# Minibinder mutations against a Protostomia ferroxidase

The target is a ferroxidase from Protostomia.

Target sequence: LTDLEYEKLSDKTLDHLSEVFENIFDSGDFSDIDNDITYSNGVLTVNLGPKLGTYVINKQTPNKQIWLSSPVSGPKRYDYMNGTWLYKYDRMSLNQLLHQEFSKMFKKDFKQFFFDLNDN

Starting binder: MSKETKKLIKLLREVLKQDEEFLENNPSLTPEEKKEEMKMLRENFPEIIASVKKEDAEERLKELQ

Computed backbone of the complex, before any changes:
């Protein structure tokens, strides 16, 4: 990726994920959770309260990566490969990981909320 | 520096400590993989903080214009 391509793609990805999380919590199934979603300074935070924790997803421009800090599975660094953000050690996409963890955490299917922008 | 930015930096420091613990205890990574991921996490953390501070300072300067 060029620097310009990375900036556009990473910004678009984080903007999209911010909308995804807002749509999930606006759906009305989560009124019992004190949540707070912010996207600022290249950092997206998804605060799910003290019991569930906070997801942090940020741009990492020097490496042309997106970094995730998951309160469930810890840190993961994602490279853009084959039209999506992939984790090299298991080749699971960022969207797949988030979908899997949210489904397990809330015991629901979130497939309609989590989709890749560049889905082929 | 804005209160929102100070809060974010505090969260990022707390998250760093959390991430280090996850890496140390991750059964799916080899010792060599843990070492590499720990190095990346620790070496890039100051750059993330600096980037956040730089964007905050640029926004504050725009407010003075």
């Amino acid at each position: 990726l060029t620097d310009l391509e990375y900036e556009k793609l990473s910004d678009k990805t984080l903007d999209h994920l911010s909308e995804v999380f807002e749509n999930i919590f606006d759906s009305g199934d989560f009124s019992d959770i004190d949540n707070d979603i912010t996207y600022s300074n290249g950092v997206l935070t998804v605060n799910l309260g003290p019991k569930l924790g906070t997801y942090v997803i940020n741009k990492q421009t020097p490496n042309k990566q997106i970094w995730l800090s998951s309160p469930v599975s810890g840190p993961k660094r994602y490279d853009y490969m084959n039209g999506t953000w992939l984790y090299k050690y298991d080749r699971m996409s960022l969207n797949q990981l988030l979908h899997q963890e949210f489904s397990k955490m809330f015991k629901k299917d979130f497939k309609q909320f989590f989709f890749d922008l560049n889905d082929n | 520096m804005s209160k929102e930015t100070k809060k974010l930096i505090k969260l990022l420091r707390e998250v760093l400590k959390q991430d280090e613990e996850f890496l140390e205890n991750n059964p799916s990574l080899t010792p060599e993989e843990k070492k590499e991921e720990m190095k990346m996490l620790r070496e890039n953390f100051p750059e993330i903080i600096a980037s956040v501070k730089k964007e905050d300072a640029e926004e504050r300067l725009k407010e003075l214009q």

All structures here were computed, and each effect on binding comes from a predicted interface score rather than an experiment.

## Helix 1 and the target's P71–P75 loop

The first mutant carried Q18→R, in helix 1 of the binder, where glutamine only grazed the target's P71. It scored above the starting design and became the reference for the next comparison. The arginine lay against P71 and formed hydrogen bonds with the target's T54 backbone and with S69, including its backbone. Its length and multiple donors probably let it reach partners that glutamine could not.

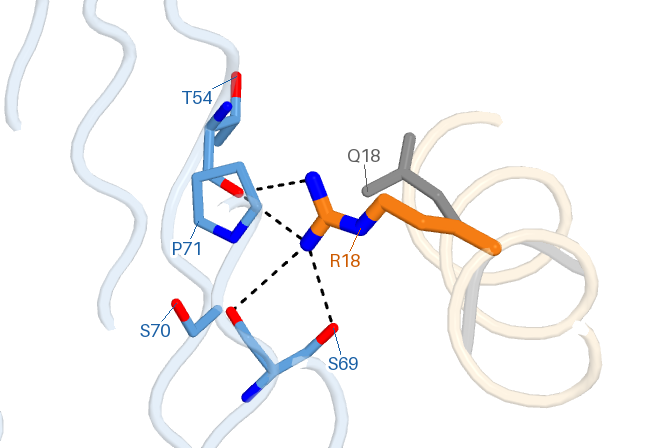
Q18→R beside the target's T54, S69 and P71, with the old side chain gray, the new one orange and target residues blue. Each close-up shows one of several predicted models, with close polar atoms joined by dashes; the text goes by what most predictions agree on, which may be fewer bonds.

In L12→F + L29→F + E37→I, the binder's L12 had brushed target V56, loop residue L29 had rested on target Y89, and E37 in helix 2 had made a salt bridge to target R77 and a hydrogen bond to Y89. This mutant scored far below the reference. F12 gained contact with the target's V43 and V56, but F29 left Y89 and I37 met only P75. Losing the charge pair and these Y89 contacts likely outweighed the gain.

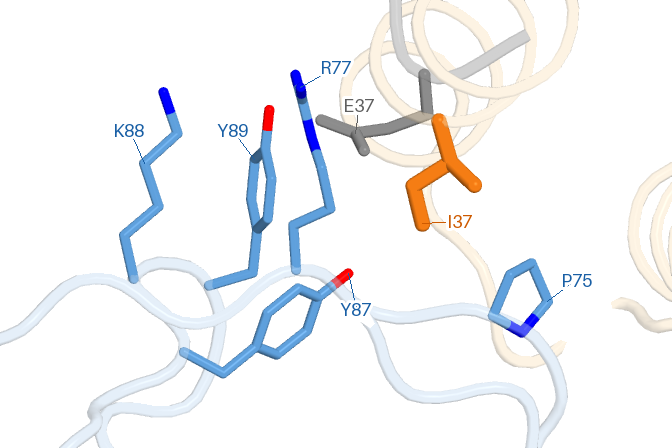
E37→I with the target's P75, R77 and Y89.

L12→Y + F22→L changed the leucine near target V56 and a phenylalanine spread along the target's loop from P71 to G74. The pair was superior by the score and became the reference. Y12 settled against V56, while L22 touched only G74. The larger ring may have filled space over the target's strand, though neither mutation was tested alone. Broad aromatic coverage of the loop appeared dispensable.

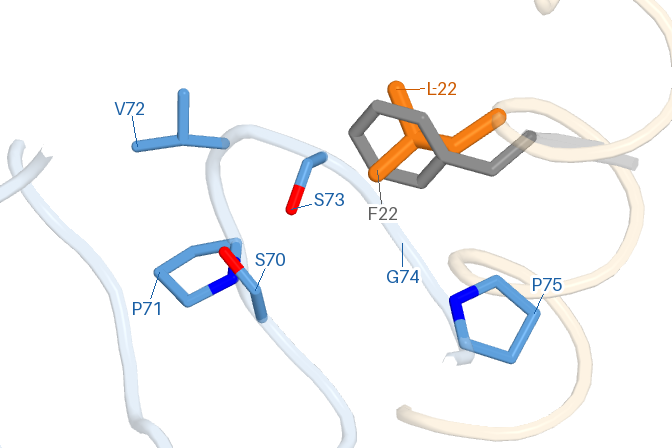
F22→L along the target's S70–P75 segment.

## The two helices over the target's sheet

Next came L23→W + E47→D + I48→R. The binder's L23 had sat on target P75 and I48 on target W67, while E47 had no lasting partner. The mutant was far inferior by the score. W23 kept P75, and R48 kept W67 while adding a hydrogen bond to target N58, so the contacts did not explain the drop. Tryptophan's bulk, a partly buried arginine charge or aspartate's weaker helix preference could each have contributed.

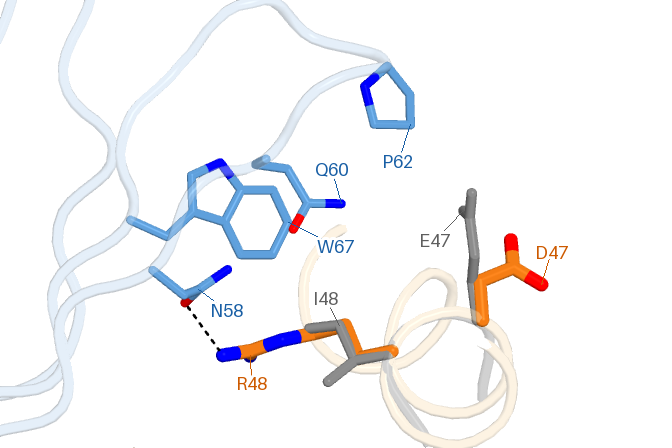
I48→R and E47→D near the target's N58, Q60 and W67.

S2→A + F45→Y + E58→K altered three binder residues that had no steady hold on the target. It scored above the reference and replaced it. A2 and K58 stayed out of contact, but Y45 leaned on target V56 and hydrogen-bonded to S69, whose bonds to binder R18 disappeared. The binder's Y12 also gained a hydrogen bond to target T45, and V15 met target T54 and V56. The added hydroxyl at position 45 was the likeliest cause, although it was not isolated.

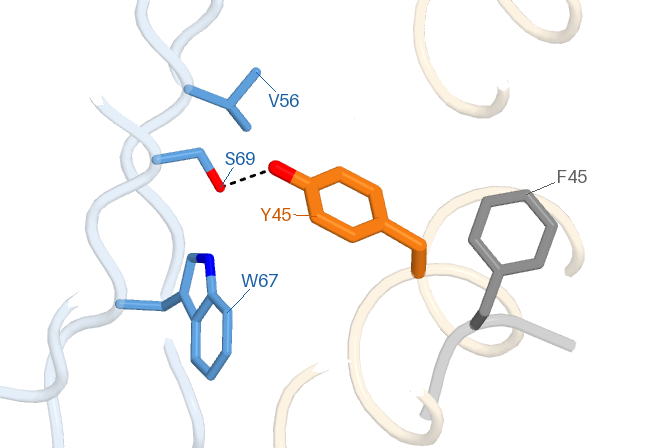
F45→Y near the target's V56, W67 and S69, with the old binder laid onto the new pose.

Of the binder residues in T5→S + D19→S + K35→A, only D19 had engaged the target, hydrogen-bonding to S69 and lying against P75. The result fell below the reference. S19 retained only P75, and the neighbouring R18 traded its bond to the target's T54 backbone for one to the P71 backbone. Serine was probably too short to stand in for the carboxylate at S69.

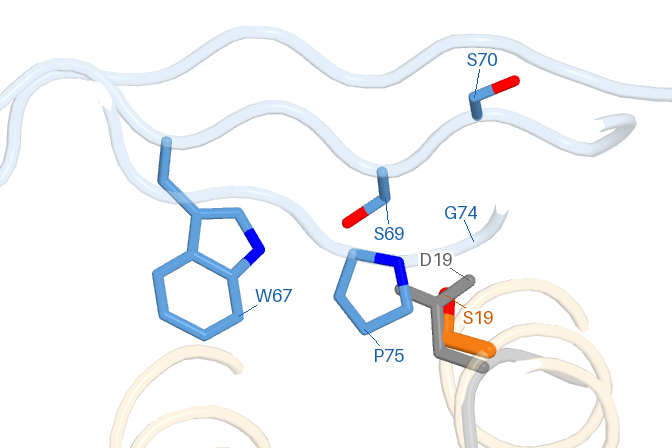
D19→S beside the target's S69 and P75.

K10→A + T30→S + M40→L combined two binder positions without regular target contact and a helix 2 methionine that lay across the target's W67 and R77. It was inferior by the score. L40 still touched both residues. A branched leucine might have fitted them less closely, but this mutant could not separate that effect from the other two changes.

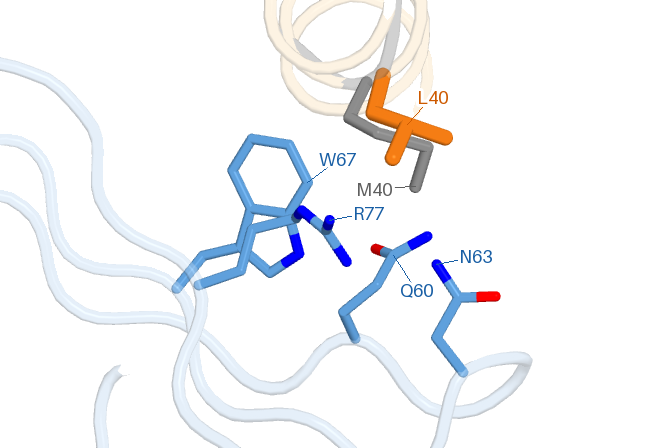
M40→L with the target's W67 and R77.

Before L11→M + L22→M + I48→A, the binder's L11 touched target T54, L22 touched G74, and I48 bridged V43 and N58. The mutant scored far below the reference. M11 shifted to V56 and M22 covered the loop from P71 to G74, but A48 reached nothing, and the bond from binder Y12 to target T45 was lost. Removing the isoleucine probably left a gap that wider loop contact could not offset.

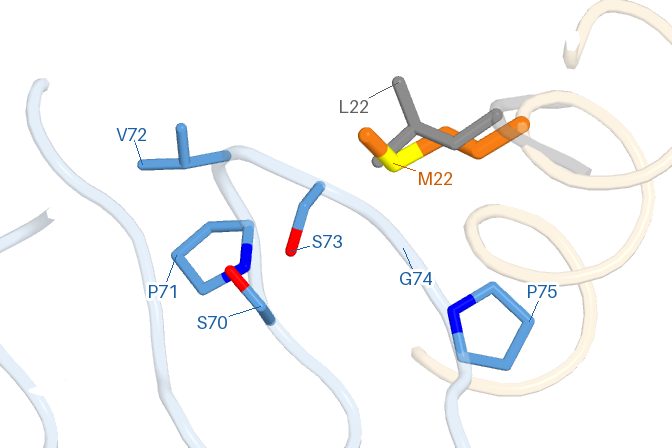
L22→M along the target's P71–G74 loop.

## Helix 2 near the target's N41

K54→R + E55→Q changed a binder lysine with no stable partner and a glutamate that just reached target N41. The score was essentially unchanged, and the reference was kept. R54 found no partner either, and Q55 skimmed N41 as before, suggesting that this edge contributed little.

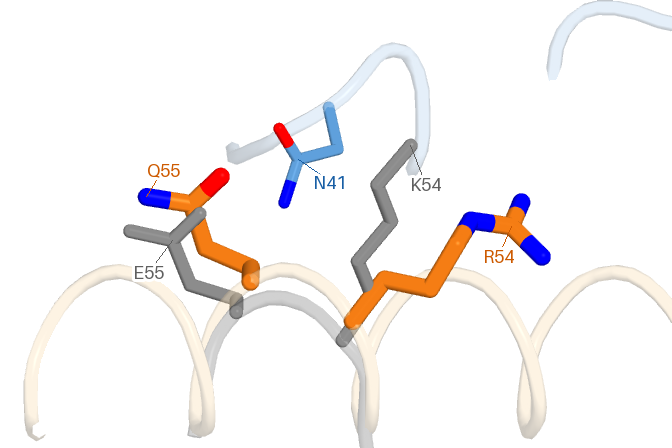
E55→Q and K54→R near the target's N41.

A50→G + A57→L replaced two helix 2 alanines, neither in sustained contact with the target. The pair proved far inferior by the score. The new residues made no target contacts either, yet binder V15 lost target T54 and binder L41 lost W67. The effect was presumably indirect: glycine tends to destabilize a helix, and leucine may have crowded the binder's own fold.

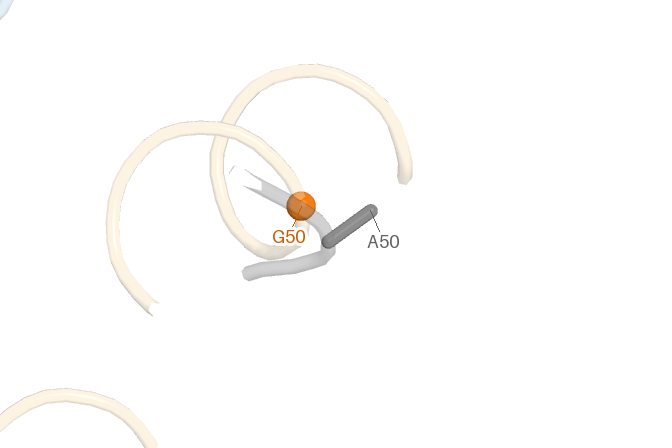
A50→G, with no target residue close enough to be drawn.

## The target's W67 patch and its surroundings

K7→R + E14→A + M40→L paired two unengaged helix 1 positions with the methionine on target W67 and R77. It scored below the reference. R7 formed a salt bridge with target D36 and L40 kept both partners, while binder V15 lost target T54. The new peripheral charge pair was apparently not enough to offset the other changes.

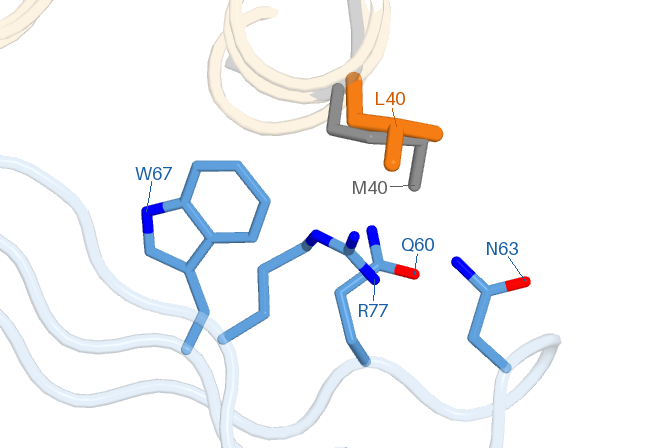
M40→L among the target's Q60, W67 and R77.

P27→D + M40→L changed that same methionine along with a binder loop proline that had no steady target contact. This mutant was also inferior by the score. D27 gained nothing and L40 still met W67 and R77. The contacts offered no explanation, but the shared leucine was a plausible suspect.

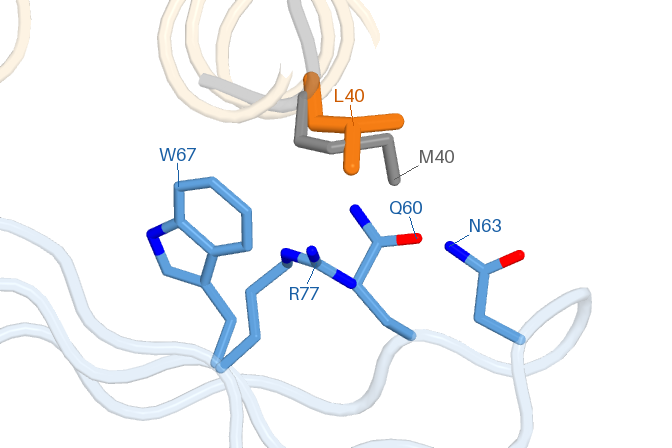
M40→L near the target's N63, W67 and R77.

M40→L was then tested alone, again replacing the side chain across target W67 and R77. It scored below the reference, showing that this mutation carried a predicted cost by itself. Leucine touched both residues, although the nearby binder N44 lost its hydrogen bond to target Q60 in this model. Methionine's longer, flexible, unbranched chain probably fitted the indole and arginine surfaces better.

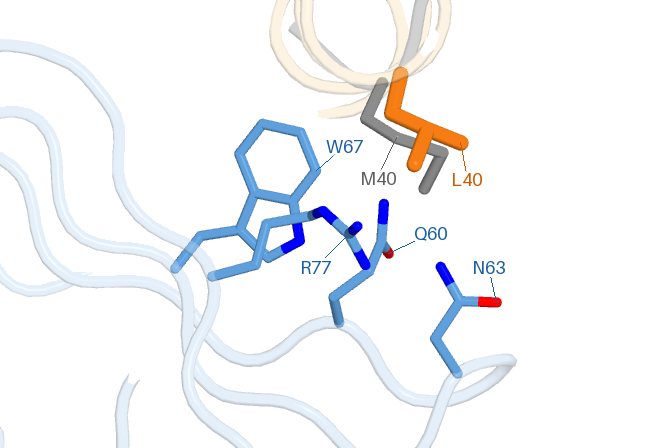
The single mutation M40→L beside the target's Q60, W67 and R77.

D19→Y + L23→I + M40→V changed the binder's contacts with target S69, P75, W67 and R77 together. The mutant landed far below the reference. Its position on the target could not be predicted reliably, so no new contacts could be assigned. Tyrosine may have been too large for the aspartate's site, and the β-branched isoleucine and valine generally suit helices less well than the residues they replaced.

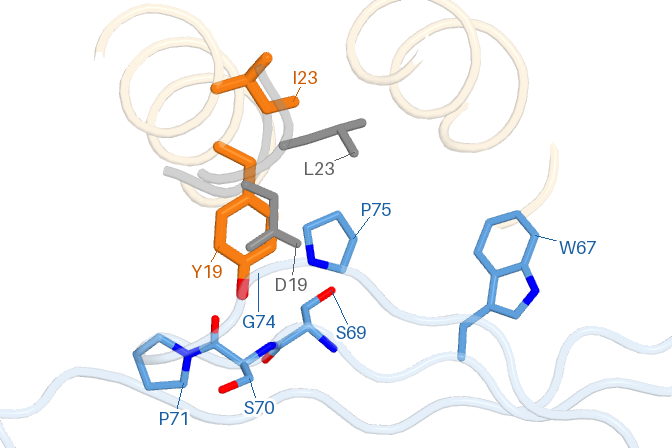
D19→Y and L23→I near the target's S69, P71 and P75.

## The Q60 and Y89 flanks

In R18→K + L23→M + N44→Q, the binder's R18 had bonded to the target's T54 backbone and lain against P71, L23 had covered P75, and N44 had bonded to N58 and Q60 while touching W67. This combination was far inferior by the score. M23 kept P75, but K18 lost the backbone bond and only brushed P71, and Q44 lost Q60. Though chemically conservative, the two polar swaps likely misplaced their hydrogen-bonding groups.

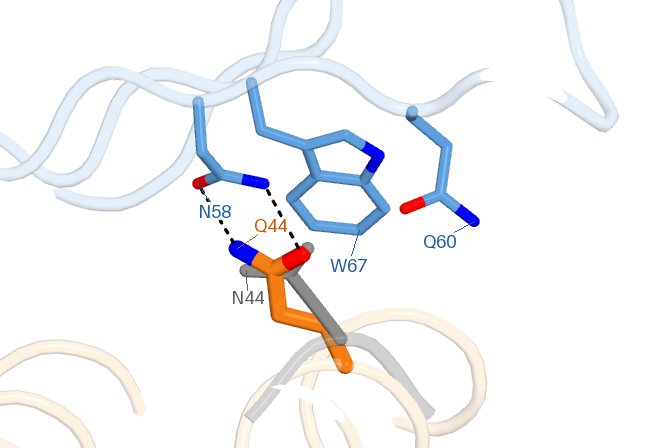
N44→Q with the target's N58, Q60 and W67.

E21→V + E63→A removed two binder glutamates, one in each helix, that had no consistent target contact. The mutant scored about level with the reference and was not adopted. Neither replacement engaged the target, so these charges seemed to matter little to the predicted interface.

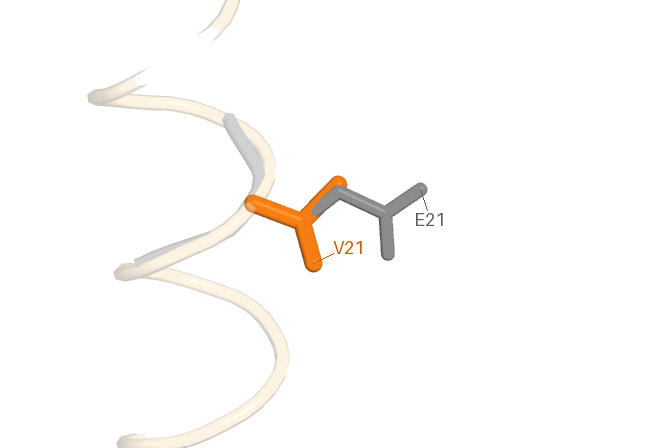
E21→V, with no target residue near enough to appear.

E33→K + E36→H altered the start of helix 2, where binder E33 rested on target Y89 and E36 lightly touched R77. It scored below the reference. K33 hydrogen-bonded to Y89 but brought a positive charge close to R77, and H36 remained marginal. The binder's L23 and L29 also lost P75 and Y89, respectively. Repulsion from R77, along with the loss of two acids near it, was the likely reason.

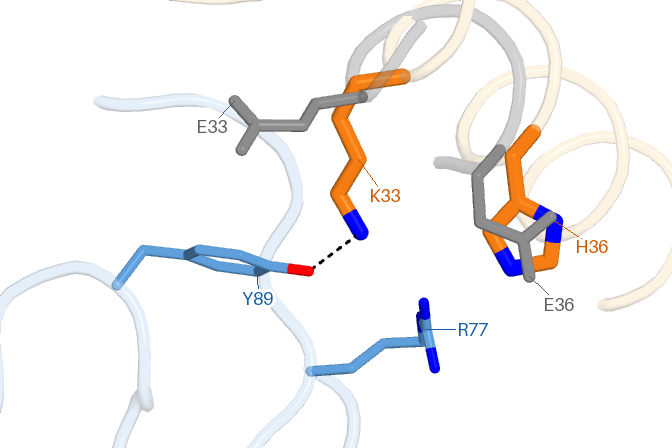
E33→K and E36→H near the target's R77 and Y89.

## What the target wants

The best design was the reference carrying S2→A + L12→Y + Q18→R + F22→L + F45→Y + E58→K. It scored far above the starting binder, and its interface was predicted with confidence.

Final binder: MAKETKKLIKLYREVLKRDEELLENNPSLTPEEKKEEMKMLRENYPEIIASVKKEDAKERLKELQ

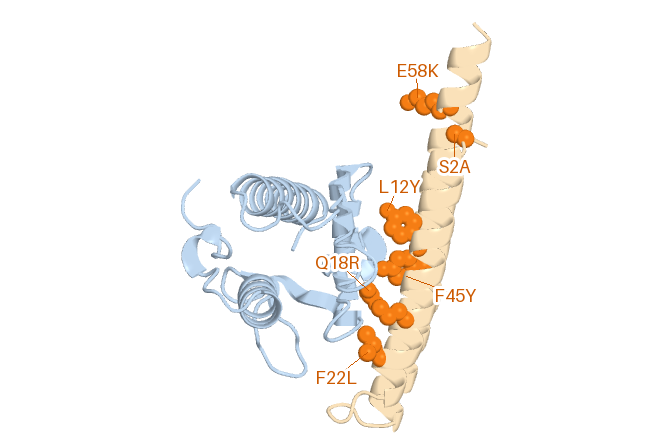
The final complex, with the target pale blue, the binder pale orange and side chains that differ from the start as orange spheres.

Over the target's sheet, the predictions favored nonpolar binder residues, with L11 and V15 near T54 and V56, and I48 on V43 and N58. They also favored tyrosines at 12 and 45, whose rings met V56 while their hydroxyls reached T45 and S69. The preferred polar contacts were binder R18 to the target's T54 backbone, D19 to S69, and N44 to N58 and Q60.

At the target's W67 and R77, methionine was favored over leucine at binder position 40, with L41 alongside. An acidic start to helix 2 suited R77 and Y89, particularly E37 with its salt bridge, supported by L29 on Y89. Leucines at 22 and 23 sufficed for the target's G74 and P75.

The predictions argued against positive charge near R77, shrinking or charging binder position 48, altering the reach of residues 18, 19 and 44, and introducing glycine or extra bulk at the helix 2 alanines. Only Q18→R and M40→L were tested singly, so the other preferences remain inferences from combined mutations.